Amino acid replacements in a minibinder for cyclic pyranopterin monophosphate synthase

The target was bacterial cyclic pyranopterin monophosphate synthase.

Target sequence: MARASEASKASATWASGESRSGALSHVDDQGAAHMVDVSEKVATKRTAVAAGALRTSAHVVELISTGGLPKGDALATARVAGIQAAKRTSELIPLCHQLALTGVDIDFDVAESDIEITATVRSTDRTGVEMEALSAVSVAALTLYDMIKAVDPAARIDDIRVLRKEGGKTGMWTRS

Starting binder: SKRRRYHFSIEFLPDSSGDDDDSVTARVTATITDDDNTTTVDATVKSDNDDGAILNALFLLRN

Backbone model:
């Protein structure tokens, strides 16, 4: 049984030659992944939007709305944590460059038993900011969970994804 | 149908004061929307660093 499932991974042979423009070449014939070389790129306005959700109970949502949680204001605390995480993404994701963000939006949509989280991140830089948006959502969600876990330890964080990114040479991408 | 939406935006502004202390100025907007009611607060905050500006925004917009 194990032999029938044997899948040889593609060789991780890296092209040893240097790119003349310093840009990542699409024609790496071995498919190896590495940090994108941005030395030749022009700084442009970059925007990315990411979303995620905390799935919990109506009781937790009521406590959030009325300020009844033992650790304090869950939405305000998660907002701060998400914004700080966006700015510190290079400390969390080893291959991400540090970027100077020009702005961050955090949106919470509080439904009956769910909290939808959306982060919009903006910069003027040479790389996109989708990882910063994902980091903001992720850490805001972790912070919400930490604030409510005494009441609902079964709460779930799910559906973390990029919704949109725009700027740079490739223009705009939007999730369908 | 008891849906409530919370929007928060912080924009880090260029330092226009000409100071040498590396302070941060930010514009902050917060909006709460509930059953067609909308409340919006704007503020400008200043601090020695980005984290301080974020925290100052929280204190000014707390309700």
């Amino acid at each position: 049984m194990a032999r029938a499932s044997e899948a040889s991974k593609a060789s991780a042979t890296w092209a040893s030659g240097e790119s003349r423009s310093g840009a990542l070449s699409h024609v790496d014939d071995q498919g190896a992944a590495h940090m994108v070389d941005v030395s030749e790129k022009v700084a442009t306005k970059r925007t990315a939007v990411a979303a995620g959700a905390l799935r919990t109970s109506a009781h937790v949502v009521e406590l959030i709305s009325t300020g009844g949680l033992p650790k304090g204001d869950a939405l305000a605390t998660a907002r701060v944590a998400g914004i700080q995480a966006a700015k510190r993404t290079s400390e969390l994701i080893p291959l991400c460059h540090q970027l100077a963000l020009t702005g961050v939006d955090i949106d919470f949509d509080v439904a009956e038993s769910d909290i939808e989280i959306t982060a919009t991140v903006r910069s003027t830089d040479r790389t996109g900011v989708e990882m910063e948006a994902l980091s903001a959502v992720s850490v805001a969600a972790l912070t919400l969970y930490d604030m409510i876990k005494a009441v609902d330890p079964a709460a779930r964080i799910d559906d973390i994804r990029v919704l949109r990114k725009e700027g740079g040479k490739t223009g705009m991408w939007t999730r369908s | 149908s008891k849906r409530r939406r919370y929007h928060f935006s912080i924009e880090f502004l260029p330092d226009s004061s000409g100071d040498d202390d590396d302070s941060v100025t930010a514009r902050v907007t917060a909006t709460i929307t509930d059953d067609d009611n909308t409340t919006t607060v704007d503020a400008t905050v200043k601090s020695d660093n980005d984290d301080g500006a974020i925290l100052n925004a929280l204190f000014l917009l707390r309700n």

All structures and binding effects here were predicted by a model, and none was measured experimentally.

1. The first mutant changed binder Phe8 to Asn. This residue, in the binder's first strand, packed against target Arg79 and Ile83 and made a backbone hydrogen bond with Ile106. By the model, the mutant was far less likely to bind than the starting design. It had no reliable pose, perhaps because a small polar amide could not cover the helix surface as the ring had.

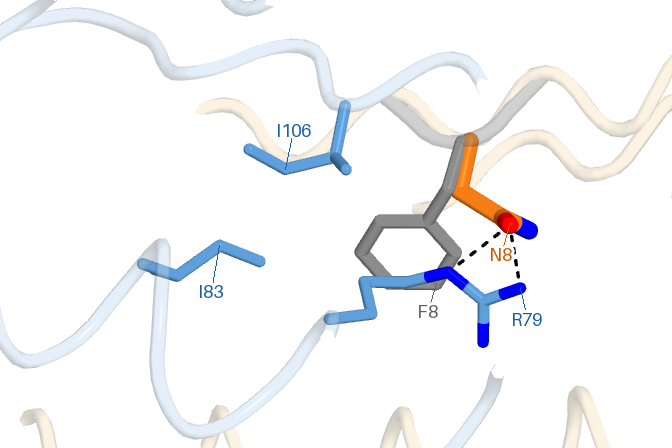
Phe8 to Asn near target Arg79, Ile83 and Ile106, with the old side chain gray, the new one orange and target residues blue. In every panel, a dashed line is a polar contact in that particular model; the description keeps to bonds found in a majority of the models.

2. Next came Ser9 to Ile, at a strand residue that hydrogen bonded to target Asp105. This came out far behind in the prediction, with no dependable placement on the target. Ile has no hydroxyl, so it probably removed the bond while putting hydrocarbon beside a carboxylate.

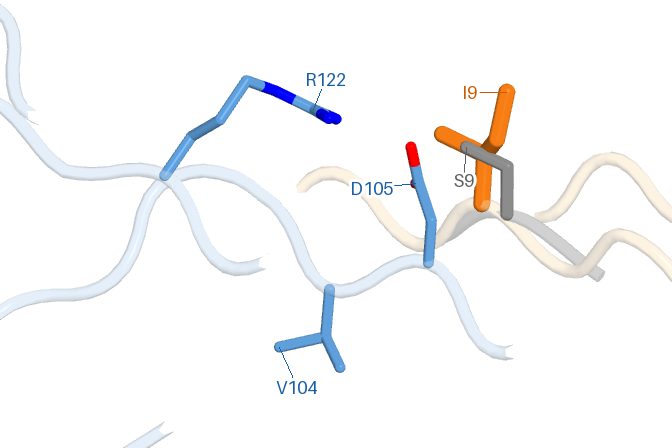
Ser9 to Ile, with target Val104, Asp105 and Arg122.

3. This mutant paired Lys2 to Glu, in a loop that only brushed target Val110, with Phe8 to His, at the ring resting on target Arg79 and Ile83. The model rated it less likely to bind. Glu2 remained peripheral, while His8 kept the backbone bond and both packed against and hydrogen bonded to Arg79. However, His8 and binder Ile54 both lost contact with Ile83. Gains elsewhere, including a salt bridge from binder Asp51 to target Lys87, did not compensate. Exposing Ile83 was a plausible cause, though the two replacements were not separated.

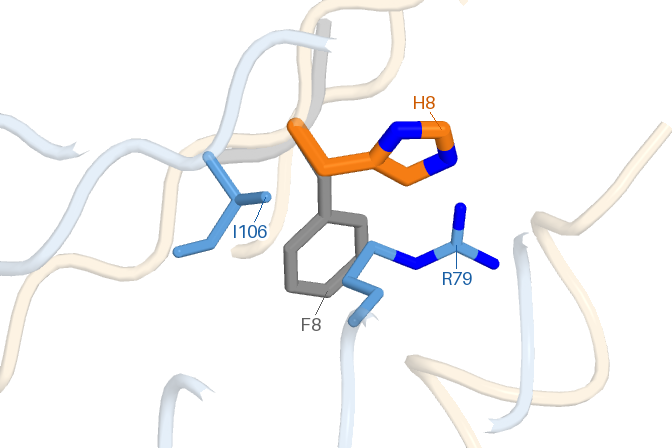
Phe8 to His, with target Arg79 and Ile106 and the old binder overlaid on the new pose.

4. In the binder's helix, Leu58 to His replaced a side chain lying against target Ala76 and Val80. The mutant came out ahead in the prediction and became the current lead. His58 touched the same residues, so the contacts did not explain the gain. A flat, partly polar ring may simply have suited this patch better.

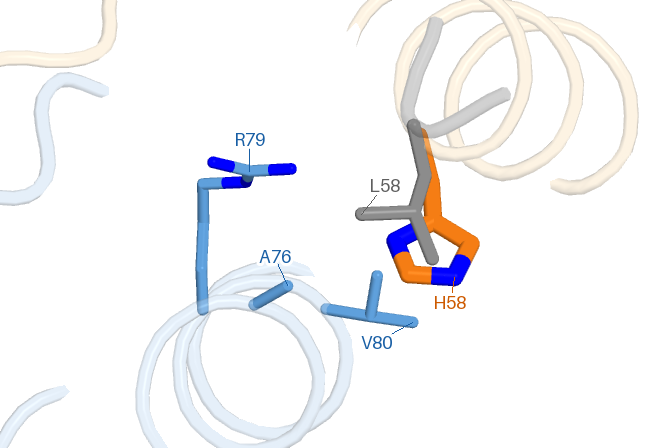
Leu58 to His, with target Ala76, Arg79 and Val80.

5. Phe12 to Asn was combined with His58 to Asn. In the current lead, strand residue Phe12 made a backbone bond with target Thr102, and His58 covered Ala76 and Val80. Binding was far less likely, by the model. The pose shifted, and Asn58 gained a hydrogen bond to Arg79 but left Ala76, while Asn12 kept the backbone bond. Losing either ring could have been responsible.

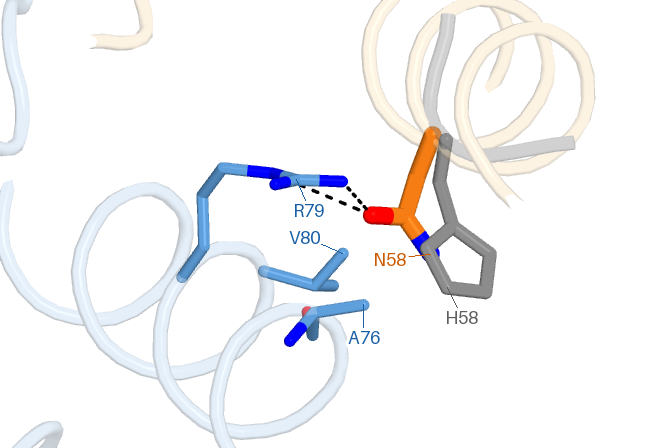
His58 to Asn, with target Ala76, Arg79 and Val80.

6. Asn63 to Gln altered the binder's last residue, which had no stable contact with the target. The prediction was about level with the current lead, which was kept. Although the pose moved, Gln63 also found no steady partner, as might be expected for a similar amide on a loose end.

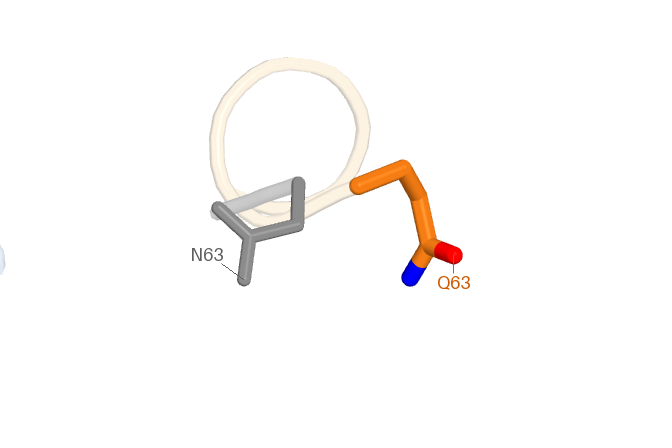
Asn63 to Gln, with no target residue close enough to show.

7. Two strand replacements came together, Tyr6 to Ser and Phe8 to Trp. Tyr6 had packed against target Leu75, Phe108 and Val110, and Phe8 against Arg79 and Ile83. The pair fell far behind the current lead in the prediction. No convincing pose emerged. Ser probably left a hydrophobic patch bare and Trp may have been too bulky, but this mutant alone could not divide the blame.

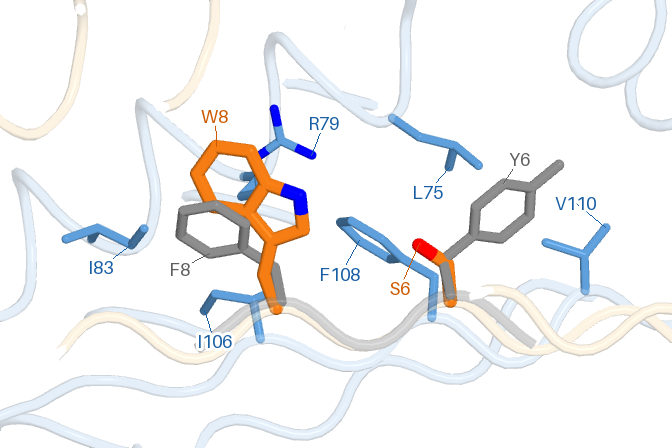
Tyr6 to Ser and Phe8 to Trp, overlaid on the earlier design's pose, with target Leu75, Arg79, Ile83, Ile106, Phe108 and Val110.

8. Tyr6 to Ser was then tried alone, removing the ring that sat on target Leu75, Phe108 and Val110. It was less likely to bind, by the model. Ser6 kept the backbone bond to Phe108 but lost all the packing, suggesting that strand pairing needed support from the side chain. The drop was smaller than in the previous mutant, so Trp8 had probably added harm of its own.

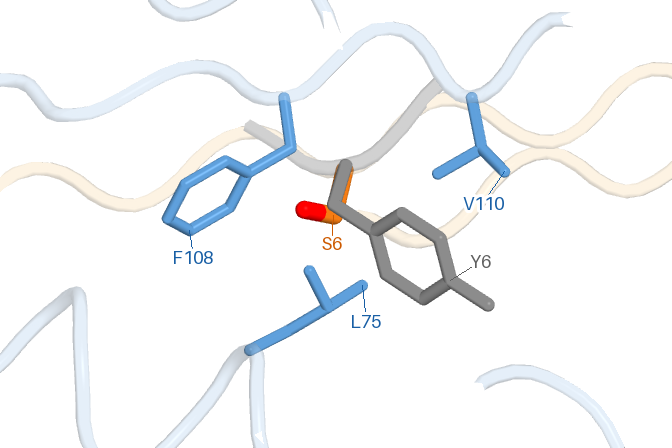
Tyr6 to Ser, with target Leu75, Phe108 and Val110.

9. Asp50 to Asn and Asp51 to Glu changed two helix residues that formed salt bridges with target Lys87 and Arg88, respectively. In the prediction, this mutant came out behind the current lead. Glu51 still paired with Arg88, whereas neutral Asn50 only packed against Lys87. The missing charge was the likeliest reason, although neither replacement was tested alone.

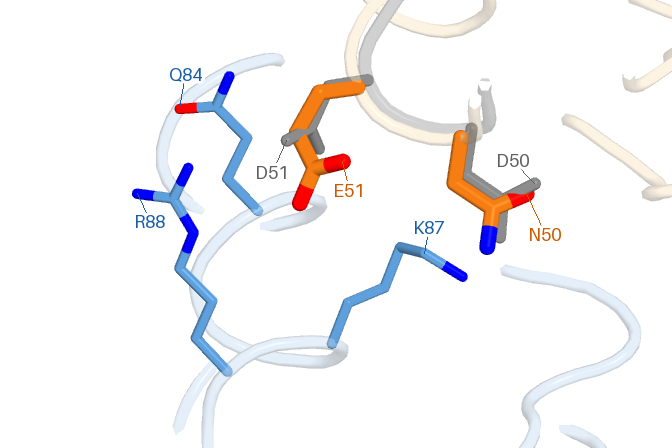
Asp50 to Asn and Asp51 to Glu, with target Gln84, Lys87 and Arg88.

10. This mutant carried Arg4 to Ile and Phe8 to Leu. Strand residue Arg4 held target Val110 through a backbone bond, while Phe8 lay across Arg79 and Ile83. The model made binding much less likely. Both backbone bonds survived, but Leu8 packed only on Arg79. If that lost contact with Ile83 was the cause, being hydrophobic was not enough at position 8, and shape mattered too.

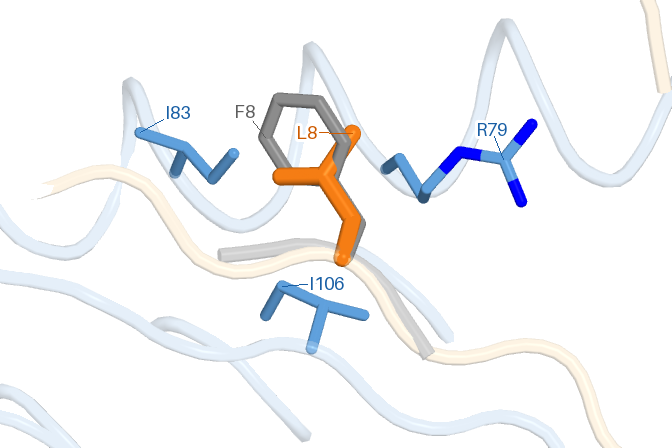
Phe8 to Leu, with target Arg79, Ile83 and Ile106.

11. Arg4 to Ile was next paired with Asp50 to Glu. The old residues provided the backbone bond to target Val110 and a salt bridge and packing with Lys87. More likely to bind by the model, this mutant became the current lead. Ile4 kept its bond, Glu50 kept the bridge without the packing, and binder Asp51 gained a bridge to Lys87. Ile may have favored the strand shape, or the longer acid may have arranged the charges better, but neither was isolated. The result also pointed to Leu8 as the problem in the previous mutant.

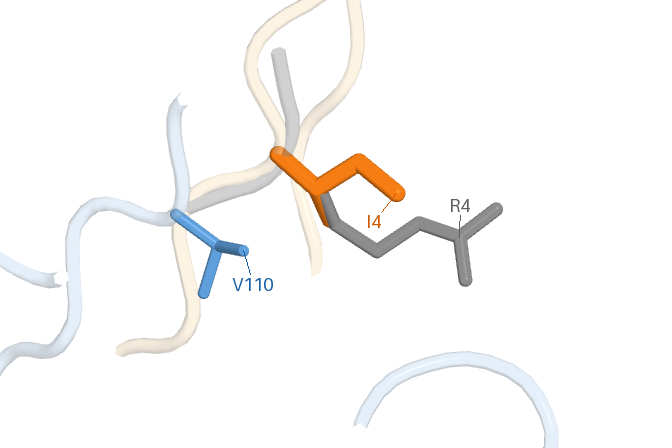
Arg4 to Ile, with target Val110.

12. Lys2 to Arg changed a loop residue that grazed target Val110 and Ala111. It came out neither ahead nor behind in the prediction and was not kept. Arg2 also brushed target Glu112, but such glancing contacts probably contributed little.

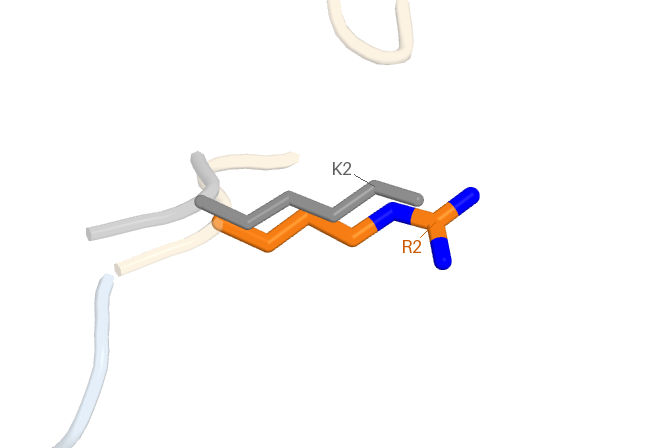
Lys2 to Arg, with the old binder overlaid on the new pose and no target residue near enough to draw.

13. Phe8 to Asp put an acid in place of the ring that contacted target Arg79 and Ile83. The mutant landed far behind in the prediction. Asp8 formed a salt bridge with Arg79 and kept the backbone bond, but did not reach Ile83. An attractive charge pair apparently could not make up for the lost nonpolar packing.

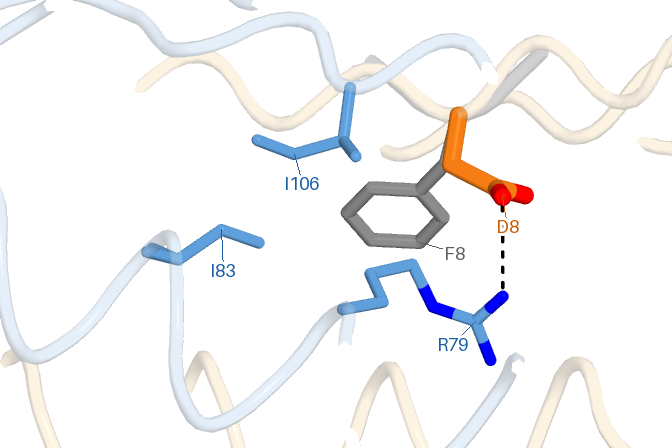
Phe8 to Asp, with target Arg79, Ile83 and Ile106.

14. Arg5 to Ala and Ser9 to Asp altered strand residues that had packed on target Asp109 and hydrogen bonded to Asp105, respectively. By the model, the pair was far less likely to bind. It could not be placed with confidence. Asp9 would have faced a like charge, and Ala5 removed a positive charge beside an acid, so either could have hurt.

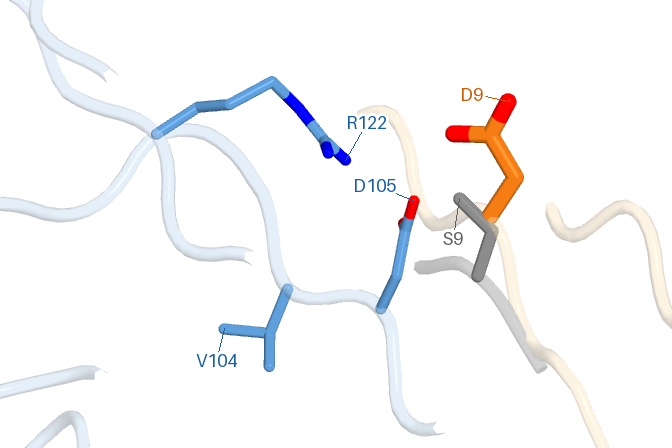
Ser9 to Asp, overlaid on the earlier design's pose, with target Val104, Asp105 and Arg122.

15. Lys2 to Arg and Asn63 to Gln were combined, one at a residue skimming target Val110 and Ala111 and the other at the free end. The predicted chance of binding stayed about the same, and the current lead stood. Neither gained a firm contact, consistent with their separate results.

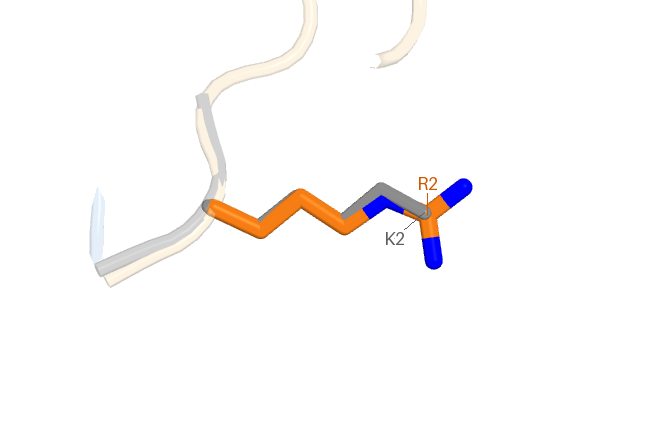
Lys2 to Arg, with no target residue within drawing distance.

16. Lys2 to Arg, at the edge near target Val110 and Ala111, was joined by Phe12 to Gln, at the residue backbone bonded to Thr102. This mutant trailed far behind in the prediction. Gln12 kept that bond and binder Glu50 gained packing on Lys87, so the contacts offered no explanation. Since Arg2 alone had been neutral, Gln12 was the likely cause. The ring may have supported the binder's own fold.

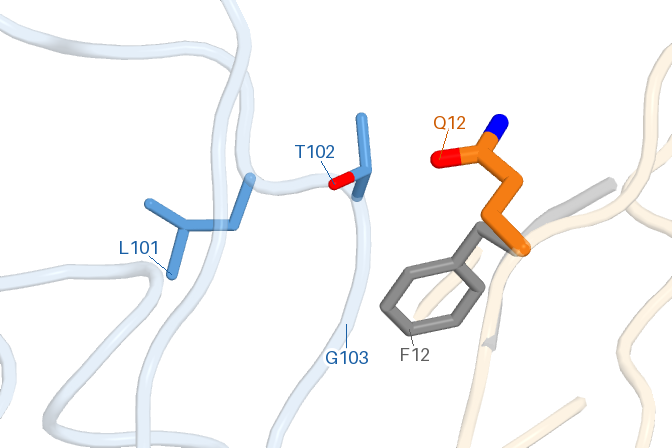
Phe12 to Gln, with target Leu101, Thr102 and Gly103.

17. Asp15 to Pro changed a loop residue with no lasting target contact. The model found it about as likely to bind as the current lead, which stayed. Pro15 made no steady contact either, and the loop apparently tolerated its rigidity.

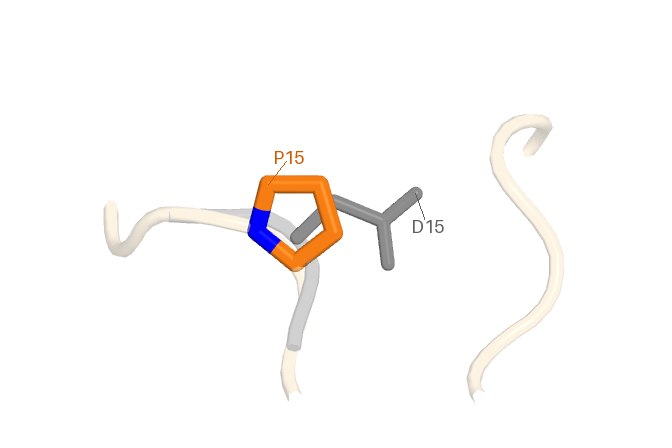
Asp15 to Pro, with no target residue close enough to appear.

18. Ile4 to Val shortened the strand residue that made a backbone bond with target Val110. The prediction was essentially unchanged, and Ile4 was retained. Val, also a branched strand former, kept the bond. Binder Asp51 lost its bridge to Lys87, suggesting that this extra pairing was dispensable.

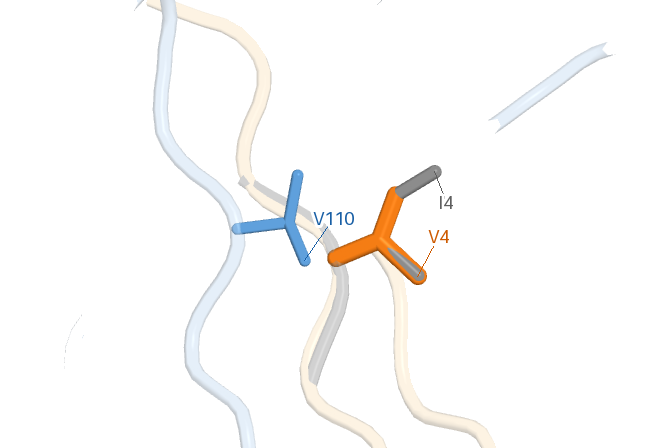
Ile4 to Val, with target Val110.

The best design overall was mutant 11, carrying Arg4 to Ile, Asp50 to Glu and Leu58 to His. It had a confidently predicted interface and came out far ahead of the starting design.

Final binder: SKRIRYHFSIEFLPDSSGDDDDSVTARVTATITDDDNTTTVDATVKSDNEDGAILNAHFLLRN

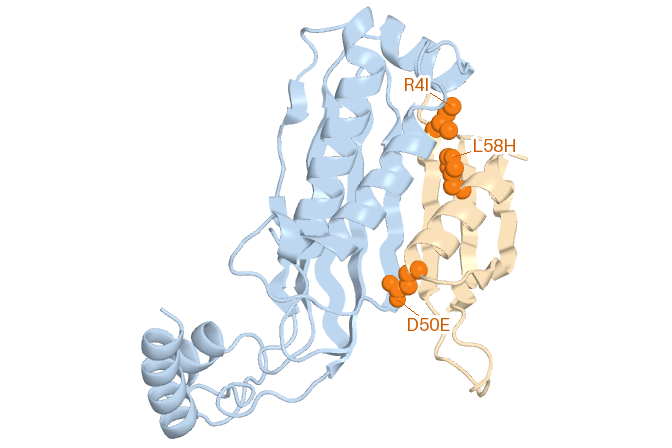
The final complex, with the target pale blue, the binder pale orange and side chains that differ from the start as orange spheres.

For this target, the predictions favored a binder strand paired with the target strand from Thr102 to Val110, using the backbone of binder positions 4, 6, 8, 10 and 12. Ile or Val served at 4, but the preferred side chains at 6, 8 and 12 were aromatic: Tyr6 on target Leu75, Phe108 and Val110, Phe8 across Arg79 and Ile83, and Phe12 for less clear reasons. Facing target Asp105, the small hydroxyl of Ser9 was favored. On the binder's helix, the predictions favored acids at 50 and 51 for target Lys87 and Arg88, and His58 over Ala76 and Val80. Binder Ile10 and Ile54 also covered Ile83 but were never varied, and the replacements at 2, 15 and 63 mattered little alone.

The predictions argued against shrinking Tyr6, replacing Phe12 with an amide, placing a bulky hydrophobe or probably an acid at 9, and likely against neutralizing position 50. Above all, they disfavored giving up Phe8's packing on Ile83, even in exchange for a hydrogen bond or salt bridge to Arg79.